User: The target is the reverse transcriptase zinc-binding domain-containing protein from Sesamum latifolium.

Target sequence: MQSRFGYKCRRRGTGSTSFQSANWKFIWKTNVPPKVRMFAWRACRDSLPTVANLAKRGVNVGGASPRCGIGNEDVLHCLLCCHFARLVWVISDLPWAFISRNHSDPEVWFRGMSSDLDNPVFARALLLCWFLWGSRNLLLFESLALPAPVILEQVQSWEKALVQRLDNSNSLTPSIIDKGGSHSNPTGIG

Starting binder sequence: MSERQRELFRAAAEFDDEAERLFEEFIEQKIRETGDDNFEDYDEFEAMYDRLYRNHRGAPRALVLA

Predicted starting complex, target first:
């Protein structure tokens, strides 16, 4: 009676129950670009291409985290528990006490943040997660290590651009901004 | 990281690339239907994603490691 039975196994069902539960609207409604929404949803689903998840898919790329070289890399290692990620969160001025709680698995963690943080603060936390993932990919594919303050500058730049788009898009489409990130897995190639 | 490991990461990215392509197509279609990207109903995409994920999760390990 595997723990994932309550989450993943049932959503394959052909409508046997609505226990697949997963009302994902807390992600899909968040005011971030669609690519950030998909990233967060995939993180919650534990389906991002981490070392741990590739092993579950039968792909052994090595056991060590691409960032720290220590332990295995799962979603929460990349986004929260790795020393680099913790540094980024601490200097981000986001409410660390809430961010560091309830991290038994990715879905629990993201739902906890959504519950504990005001909507704009949660959106910023999602952006930060997305740039942490992007920096992991940049390190993996380009051997380029970004300092933690640069991650925060990226978040601030995206937030400024989003505000400008909202101000202008009272009559325009909002899908212009793309600063790179996790949805561009091969972007780590470039 | 070795070049071999990078090649394995790229090869394993086929699911992830396909999922992103499907998402972009879904978003584009919904924008055409509703006129904006402010919609909450992603059930159709989630179902397509789950079918795609299931198929890749079933890939034989020998194909990846050999």
């Amino acid at each position: 009676m595997q723990s994932r039975f309550g989450y993943k196994c049932r959503r394959r069902g052909t409508g046997s129950t609505s226990f697949q539960s997963a009302n994902w609207k807390f992600i899909w409604k968040t005011n971030v670009p669609p690519k950030v929404r998909m990233f967060a949803w995939r993180a919650c689903r534990d389906s991002l291409p981490t070392v741990a998840n590739l092993a579950k898919r039968g792909v052994n790329v090595g056991g060590a985290s691409p960032r720290c070289g220590i332990g295995n890399e799962d979603v929460l290692h990349c986004l929260l528990c790795c020393h680099f990620a913790r540094l980024v969160w601490v200097i981000s001025d986001l409410p660390w006490a809430f961010i560091s709680r309830n991290h038994s698995d990715p879905e629990v963690w993201f739902r906890g943040m959504s519950s504990d943080l005001d909507n704009p603060v949660f959106a910023r936390a999602l952006l930060l997660c997305w740039f942490l993932w992007g920096s992991r990919n940049l390190l993996l594919f380009e051997s380029l290590a970004l300092p933690a303050p640069v991650i925060l500058e990226q978040v601030q730049s995206w937030e400024k651009a989003l505000v400008q788009r909202l101000d202008n898009s009272n009559s325009l489409t909002p899908s212009i901004i793309d600063k790179g990130g996790s949805h561009s897995n091969p972007t780590g190639i470039g | 990281m070795s070049e071999r490991q990078r090649e394995l990461f790229r090869a394993a990215a086929e699911f992830d690339d396909e999922a992103e392509r499907l998402f972009e197509e879904f978003i584009e279609q919904k924008i055409r239907e509703t006129g904006d990207d402010n919609f909450e109903d992603y059930d159709e995409f989630e179902a397509m994603y789950d079918r795609l994920y299931r198929n890749h999760r079933g890939a034989p390990r020998a194909l990846v490691l050999a």

All structures and binding outcomes here are computed predictions, not measurements.

The first variant is A12M+Y42F. Binder Ala12 rests against target Leu54 and Val59, while binder Tyr42 lies on target Trp28 and hydrogen-bonds to Arg37. Would these edits make the binder hold on more firmly?

Expert: No, far less firmly, by prediction. Met12 keeps target Leu54 but trades Val59 for Arg57. Phe42 still meets target Trp28 but has no hydroxyl to bond with Arg37, and binder Asp16 loses its salt bridge to target Arg57. The missing hydroxyl or the bulkier methionine could be responsible.

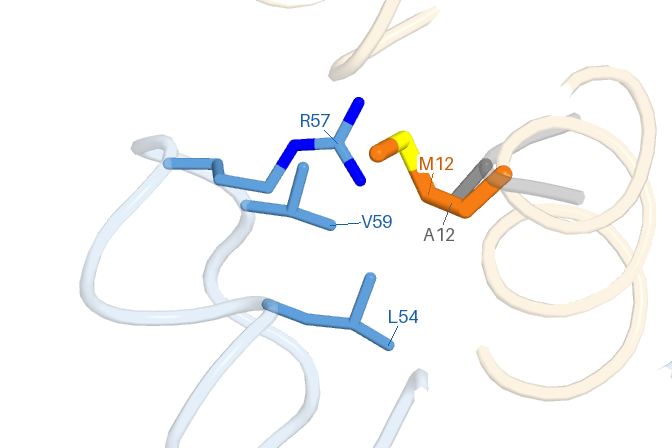
A12M, with the old side chain gray, the new one orange, and target Leu54, Arg57 and Val59 blue. In every panel, a dashed line is a polar contact in that particular model; the text follows the consensus of the predictions, so the two can differ.

User: Binder Arg6 hydrogen-bonds to target Ser143 and the Leu140 backbone. Binder Phe9 nestles among target Val51, Leu54, Val61, Leu140 and Phe141, and binder Ala19 grazes target Met38. Is R6W+F9L+A19L likely to strengthen binding?

Expert: No, it is predicted to weaken it. Trp6 loses both hydrogen bonds, Leu9 no longer reaches target Val51 or Leu54, and Leu19 meets target Arg42. The binder shifts, and its Met1, Gln5 and Leu8 lose their contacts. Leucine may be too small for the hydrophobic patch the ring covered.

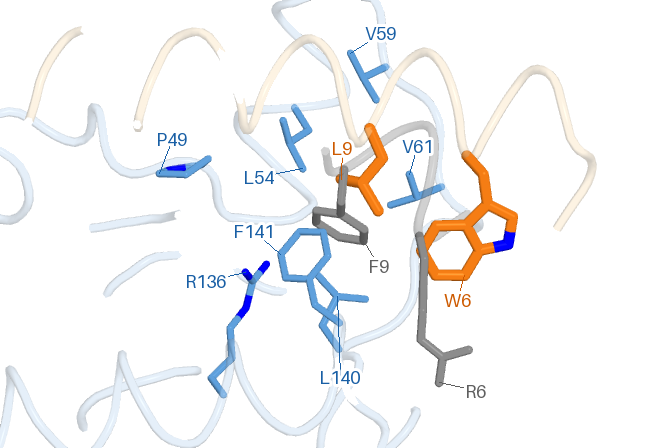
F9L and R6W near target Leu54, Val61, Leu140 and Phe141.

User: Binder Glu46 sits against target Trp24 and Trp41 and hydrogen-bonds to Trp28, while binder Leu65 brushes target Asn60. Would one expect E46D+L65I to bind less well than the working design?

Expert: Yes, much weaker binding is predicted, and the model cannot place the binder reliably. Aspartate keeps the charge but is one carbon shorter, so it may fall short of target Trp28. Leu65 is peripheral, which makes its edit the less likely cause.

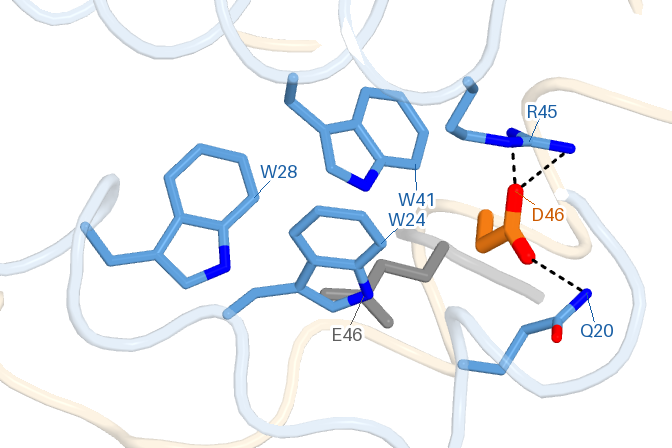
E46D among target Trp24, Trp28 and Trp41.

User: Binder Glu20 only skims target Met38 and Ser184, and binder Tyr42 links target Trp28 and Arg37. How does E20L+Y42V look for binding?

Expert: Poor; predicted binding deteriorates sharply. The binder moves, with Leu20 against target Lys35 and Met38, and Val42 touching Trp24 instead of its old partners. Valine offers neither a ring for stacking nor a hydroxyl, and leucine removes an acid from beside a basic surface. Either could hurt.

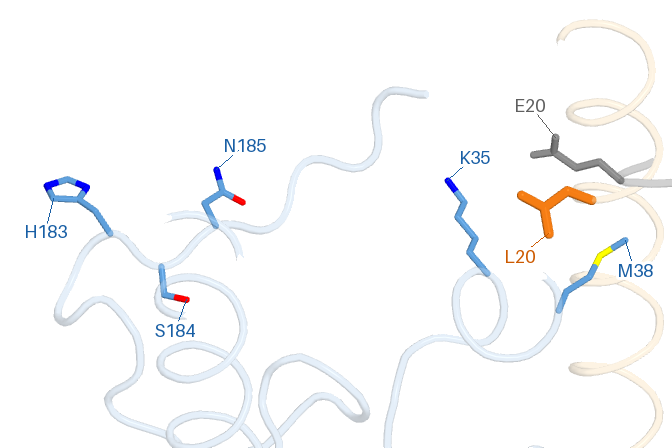
E20L beside target Lys35, Met38 and Ser184.

User: Binder Phe15 leans on target Arg57, Glu20 grazes target Met38, and Asp50 forms a salt bridge with target Arg45. Should I expect F15Q+E20Y+D50K to boost binding?

Expert: No, expect a steep decline, with no dependable binding arrangement. Lys50 would put a positive charge where an acid paired with target Arg45. Repulsion is plausible, though the other edits also remove a ring and another acid.

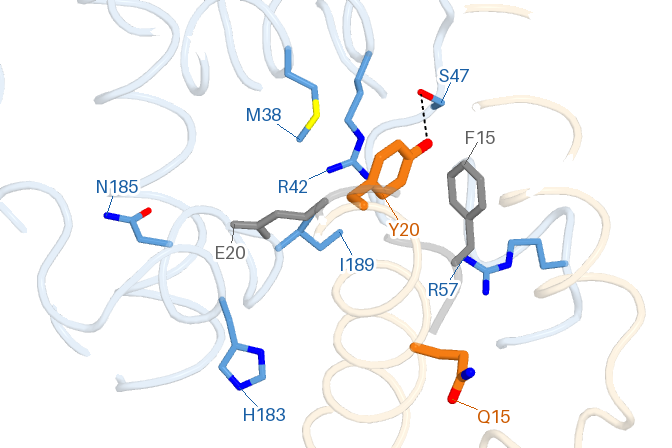
E20Y and F15Q near target Met38, Arg42 and Arg57.

User: Binder Tyr49 contacts target Trp41, Arg42 and Ser47, hydrogen-bonding to the last two. Binder Val64 touches target Gly58 and Val59. With Y49A+V64I, would the binder grip more firmly?

Expert: No, the modelled grip is much looser. In a shifted pose, Ala49 keeps only target Trp41 and Ile64 only Gly58. Cutting tyrosine back to a methyl group removes both packing surface and hydrogen bonds, which probably outweighs the modest change at 64.

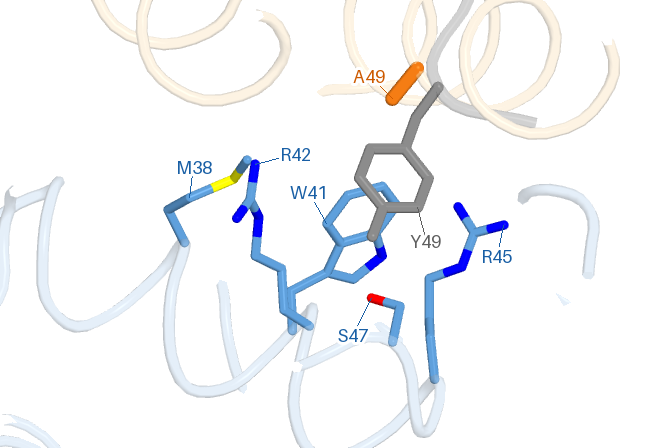
Y49A facing target Trp41, Arg42 and Ser47.

User: Binder Ala19 and Glu20 both lightly touch target Met38. Is A19L+E20L likely to strengthen binding?

Expert: No, it is predicted to weaken it greatly. Leu19 still only grazes target Met38, while Leu20 lies against Lys35 and Met38. The binder shifts and loses its Arg6 bond to target Ser143 and its Asp16 bridge to target Arg57. Both Leu20 variants fare badly, hinting that added hydrophobic contact is no substitute for the acid.

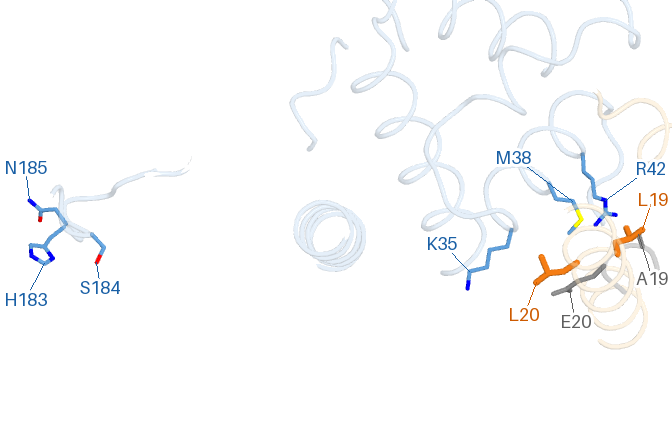
E20L and A19L near target Lys35, Met38 and Arg42.

User: Binder Asp41 has no lasting contact with the target, whereas binder Glu46 meets target Trp24, Trp28 and Trp41. Is D41Q+E46Q expected to bind less well than the working design?

Expert: Yes, far weaker binding is predicted, and no trustworthy pose emerges. Glutamine matches glutamate's length but lacks its charge, so it may accept target Trp28's hydrogen bond less well. Position 46 could need both reach and charge, although D41Q removes an acid too.

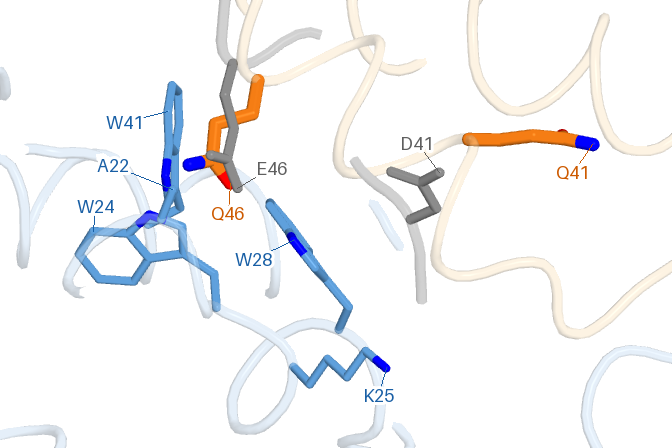
E46Q and D41Q near target Trp24, Lys25, Trp28 and Trp41.

User: Binder Ala13 makes no consistent contact, and binder Ile27 rests on target Pro34. How does A13R+I27Y look for binding?

Expert: Promising: predicted binding improves, and this becomes the working design. Arg13 reaches target Phe141, and Tyr27 stays on Pro34. As the pose adjusts, binder Asp37 swaps its backbone hydrogen bond to target Arg37 for a salt bridge, and binder Leu63 meets target Val59. Arginine lies well against aromatic rings, as tyrosine does against proline, so either edit may help.

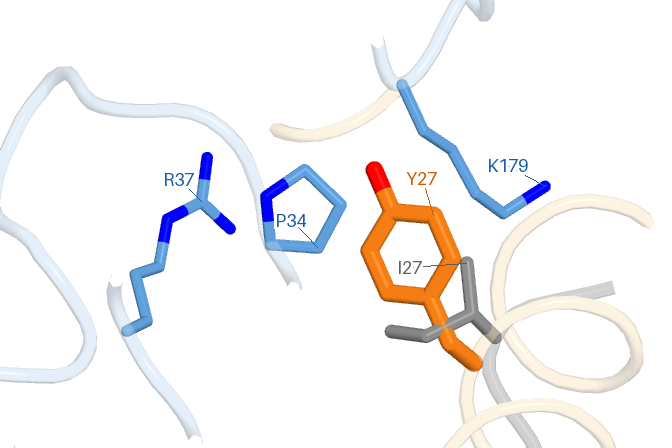
I27Y beside target Pro34 and Arg37.

User: Binder Ser2 has no steady partner, Glu20 now brushes target Met38 and Arg42, and Tyr53 sits against target Ser47. Should I expect a boost from S2T+E20D+Y53F?

Expert: No, expect a decline. The pose moves, Thr2 remains unengaged and Asp20 keeps the same light touches, but Phe53 loses target Ser47. That points tentatively to the tyrosine hydroxyl helping to seat this part of the binder.

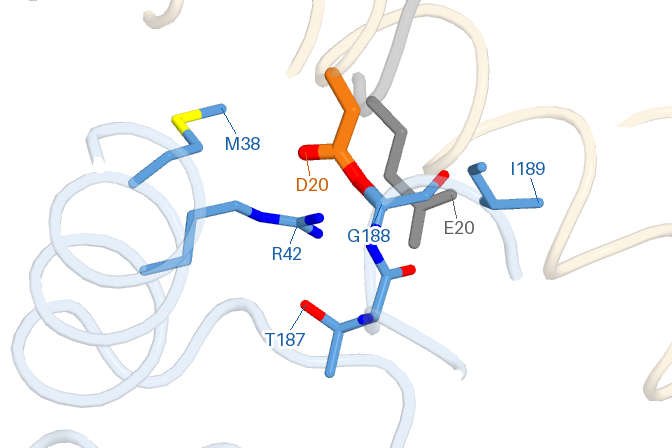
E20D near target Met38 and Arg42.

User: Binder Arg13 lies on target Phe141, Asp37 pairs with target Arg37, and Phe45 contacts target Trp28, Met38 and Trp41. Would R13Q+D37T+F45L give a firmer hold?

Expert: No, the predicted hold is weaker. Gln13 moves to target Pro49 and Thr187, Thr37 cannot form the salt bridge, and Leu45 merely skims Trp28. Binder Phe23 also loses target Trp28. Each edit gives up an interaction, so the cost may be shared.

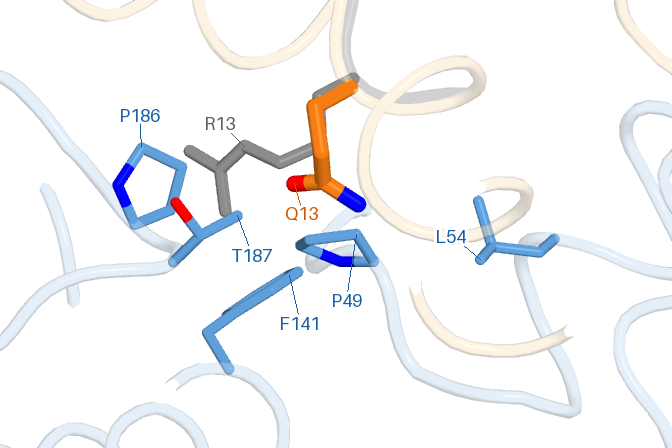
R13Q with target Pro49, Phe141 and Thr187.

User: Binder Arg6 bonds to target Leu140 and Ser143, and binder Glu46 to target Trp28, beside Trp24 and Trp41. Is R6Q+E46W likely to strengthen binding?

Expert: No, it probably weakens it severely; the prediction settles on no reliable complex. Despite its aromatic neighbours, Trp46 cannot accept a hydrogen bond as glutamate does, and it may crowd them. The shorter Gln6 could also miss its partners.

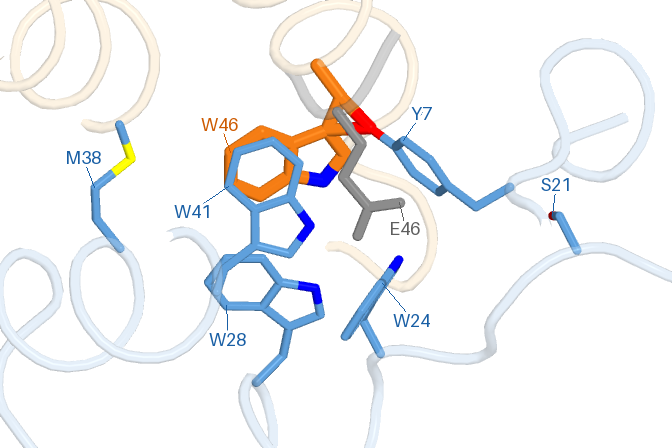
E46W amid target Trp24, Trp28 and Trp41.

User: Binder Glu20 grazes target Met38 and Arg42, and the binder's own Arg57 grazes target Lys56 and Arg57. Would one expect E20D+R57M to bind less well?

Expert: No, comparable binding is expected, and the working design stays. Asp20 forms a salt bridge with target Arg42, and Met57 settles against target Lys56 and Arg57. The shifted binder loses the contact between its Leu63 and target Val59, so gains and losses may cancel. Position 20 seems to tolerate either acid.

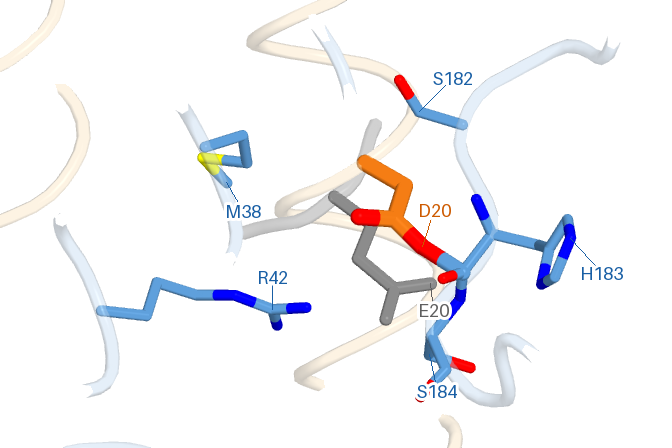
E20D beside target Met38 and Arg42.

User: Binder Tyr42 and Glu46 both engage target Trp28, with Tyr42 also bonding to Arg37. How does Y42E+E46D look?

Expert: Poor; predicted binding falls sharply, and the binder's position is uncertain. Glu42 could in principle pair with target Arg37, but it has no ring for Trp28, and Asp46 again shortens the reach. Disturbing two partners of that tryptophan is the likely problem.

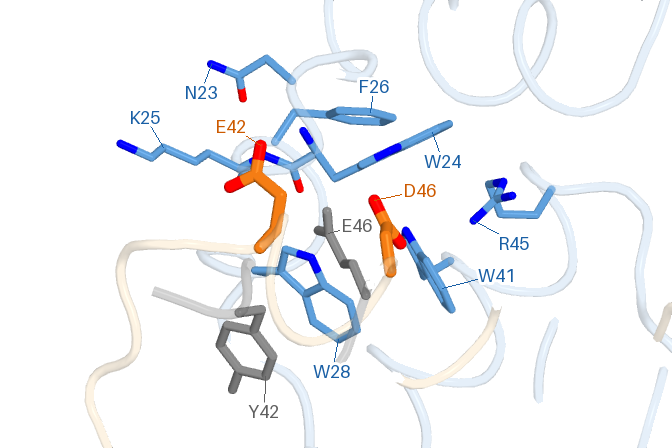
Y42E and E46D laid onto the earlier design's pose, near target Trp24, Trp28 and Trp41.

User: Binder Glu40 forms a salt bridge with target Lys25 and touches Lys29, while binder Tyr42 spans target Trp28 and Arg37. Should I expect E40V+Y42W to boost binding?

Expert: No, expect a large decline. Val40 loses both lysines, and Trp42 keeps target Trp28 without bonding to Arg37. The binder shifts, and its Phe23 leaves target Trp28. As with Phe42, a ring alone may be insufficient, though the lost salt bridge could matter as much.

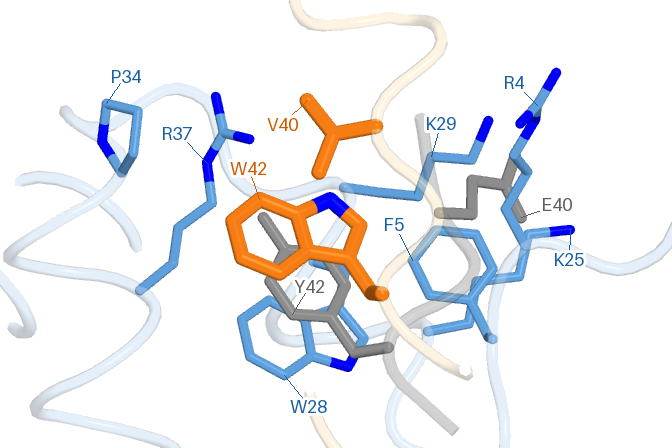
Y42W and E40V near target Lys25, Trp28, Lys29 and Arg37.

User: Binder Asp16 forms salt bridges with target Arg42 and Arg57 and touches Pro49. Binder Glu46 sits among target Trp24, Trp28 and Trp41. With D16Y+E46V, would the binder hold more firmly?

Expert: No, far less firmly in the prediction, which finds no convincing placement. Tyrosine cannot balance the arginines' charge, and valine's side chain cannot hydrogen-bond, so both helices probably lose a polar anchor.

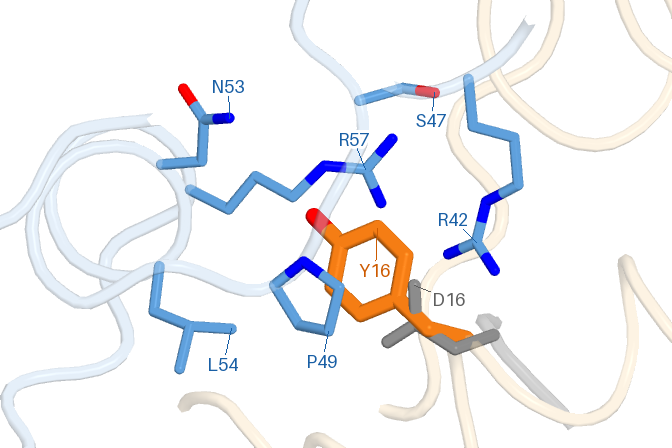
D16Y near target Arg42, Pro49 and Arg57.

User: Binder Phe9 occupies the patch of target Val51, Leu54, Val61, Leu140 and Phe141. Binder Ala19 skims target Met38, and binder Phe39 has no stable contact. Is F9Y+A19L+F39P likely to strengthen binding?

Expert: Yes, stronger binding is predicted, making this the working design. Tyr9 keeps that patch except Val51, Leu19 brushes target Met38 and Arg42, and Pro39 gains Lys25, Trp28 and Lys29. The pose shifts, bringing binder Tyr53 to target Arg57 while a few contacts lapse, including binder Phe45 with target Trp28. Proline may stiffen the loop while adding contact, but no variant tests it alone.

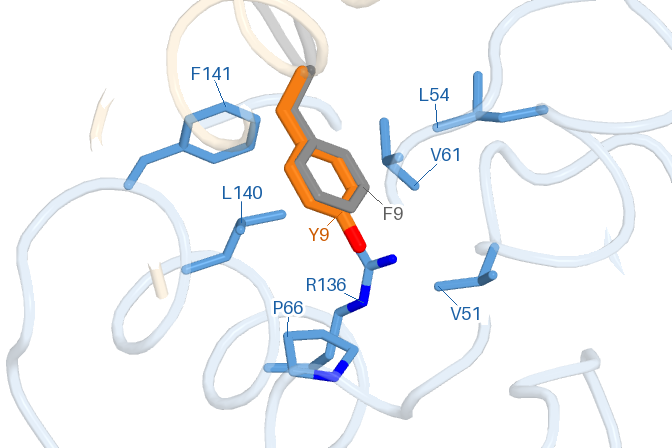
F9Y among target Leu54, Val61, Leu140 and Phe141.

User: Binder Tyr53 now touches target Ser47 and hydrogen-bonds to target Arg57, while binder Pro60 and Val64 have no steady partners. Would one expect Y53F+P60L+V64D to bind less well?

Expert: Yes, much weaker binding is predicted. Phe53 touches target Phe5 and Arg57 but loses Ser47 and the hydrogen bond. Leu60 meets target Arg57 and Val59, and Asp64 grazes Gly58. The binder shifts, breaking its Asp37 salt bridge and pulling its Pro39 off target Lys25 and Trp28. Both Phe53 variants decline, suggesting the hydroxyl matters, though replacing Pro60 could also reshape the last helix.

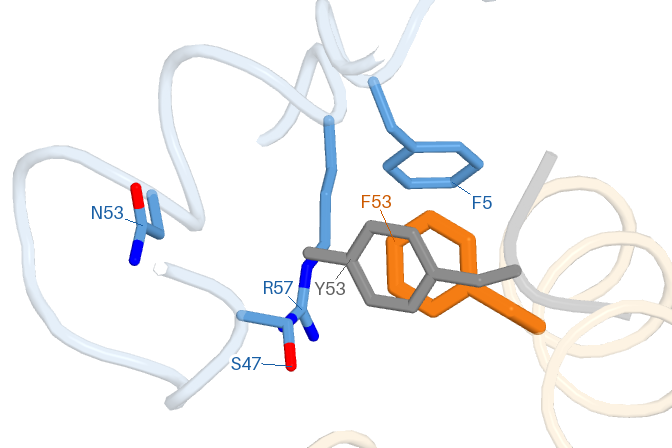
Y53F near target Phe5, Ser47 and Arg57.

User: Which design is best overall, and what does this target want?

Expert: The best carries F9Y+A13R+A19L+I27Y+F39P. It is predicted to bind far better than the start, with a confidently modelled interface.

Final sequence: MSERQRELYRAAREFDDELERLFEEFYEQKIRETGDDNPEDYDEFEAMYDRLYRNHRGAPRALVLA

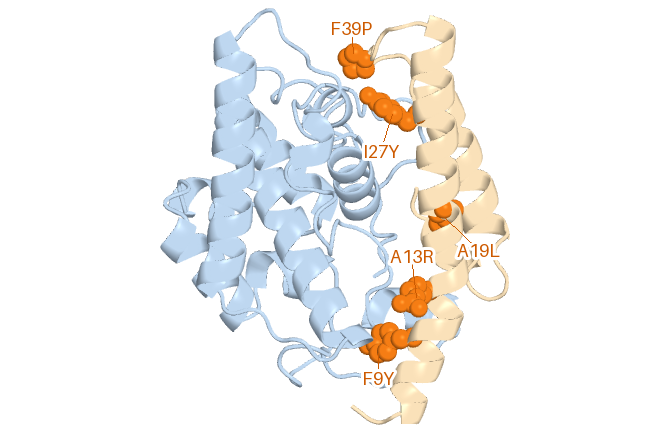
The final complex, with the target pale blue, the binder pale orange, and side chains that differ from the start as orange spheres.

Because the edits come in groups, single-position lessons are inferences. The predictions favor aromatic binder residues on the target's hydrophobic patches: position 9 against Leu54, Val61, Leu140 and Phe141, Phe23 and Tyr27 on Pro34, and Phe45 on Met38 and Trp41. They also favor binder Arg13 on target Phe141, Pro39 by target Trp28, and Arg6 bonded to the target's Leu140 backbone.

Binder tyrosines at 42, 49 and 53 supply both packing and hydrogen bonds, reaching target Arg37, Arg42 with Ser47, and Arg57 respectively. The target's positive charges call for binder acids: Asp16 for Arg42 and Arg57, Glu20 for Arg42, Asp37 for Arg37, Glu40 for Lys25, and Asp50 for Arg45. Binder Glu46, bonded to target Trp28, looks least replaceable, since every variant that changes it loses a reliable pose.

The predictions argue against neutralizing or reversing those acids, removing the hydroxyls at 42, 49 and 53, or shrinking the rings at 9 and 45.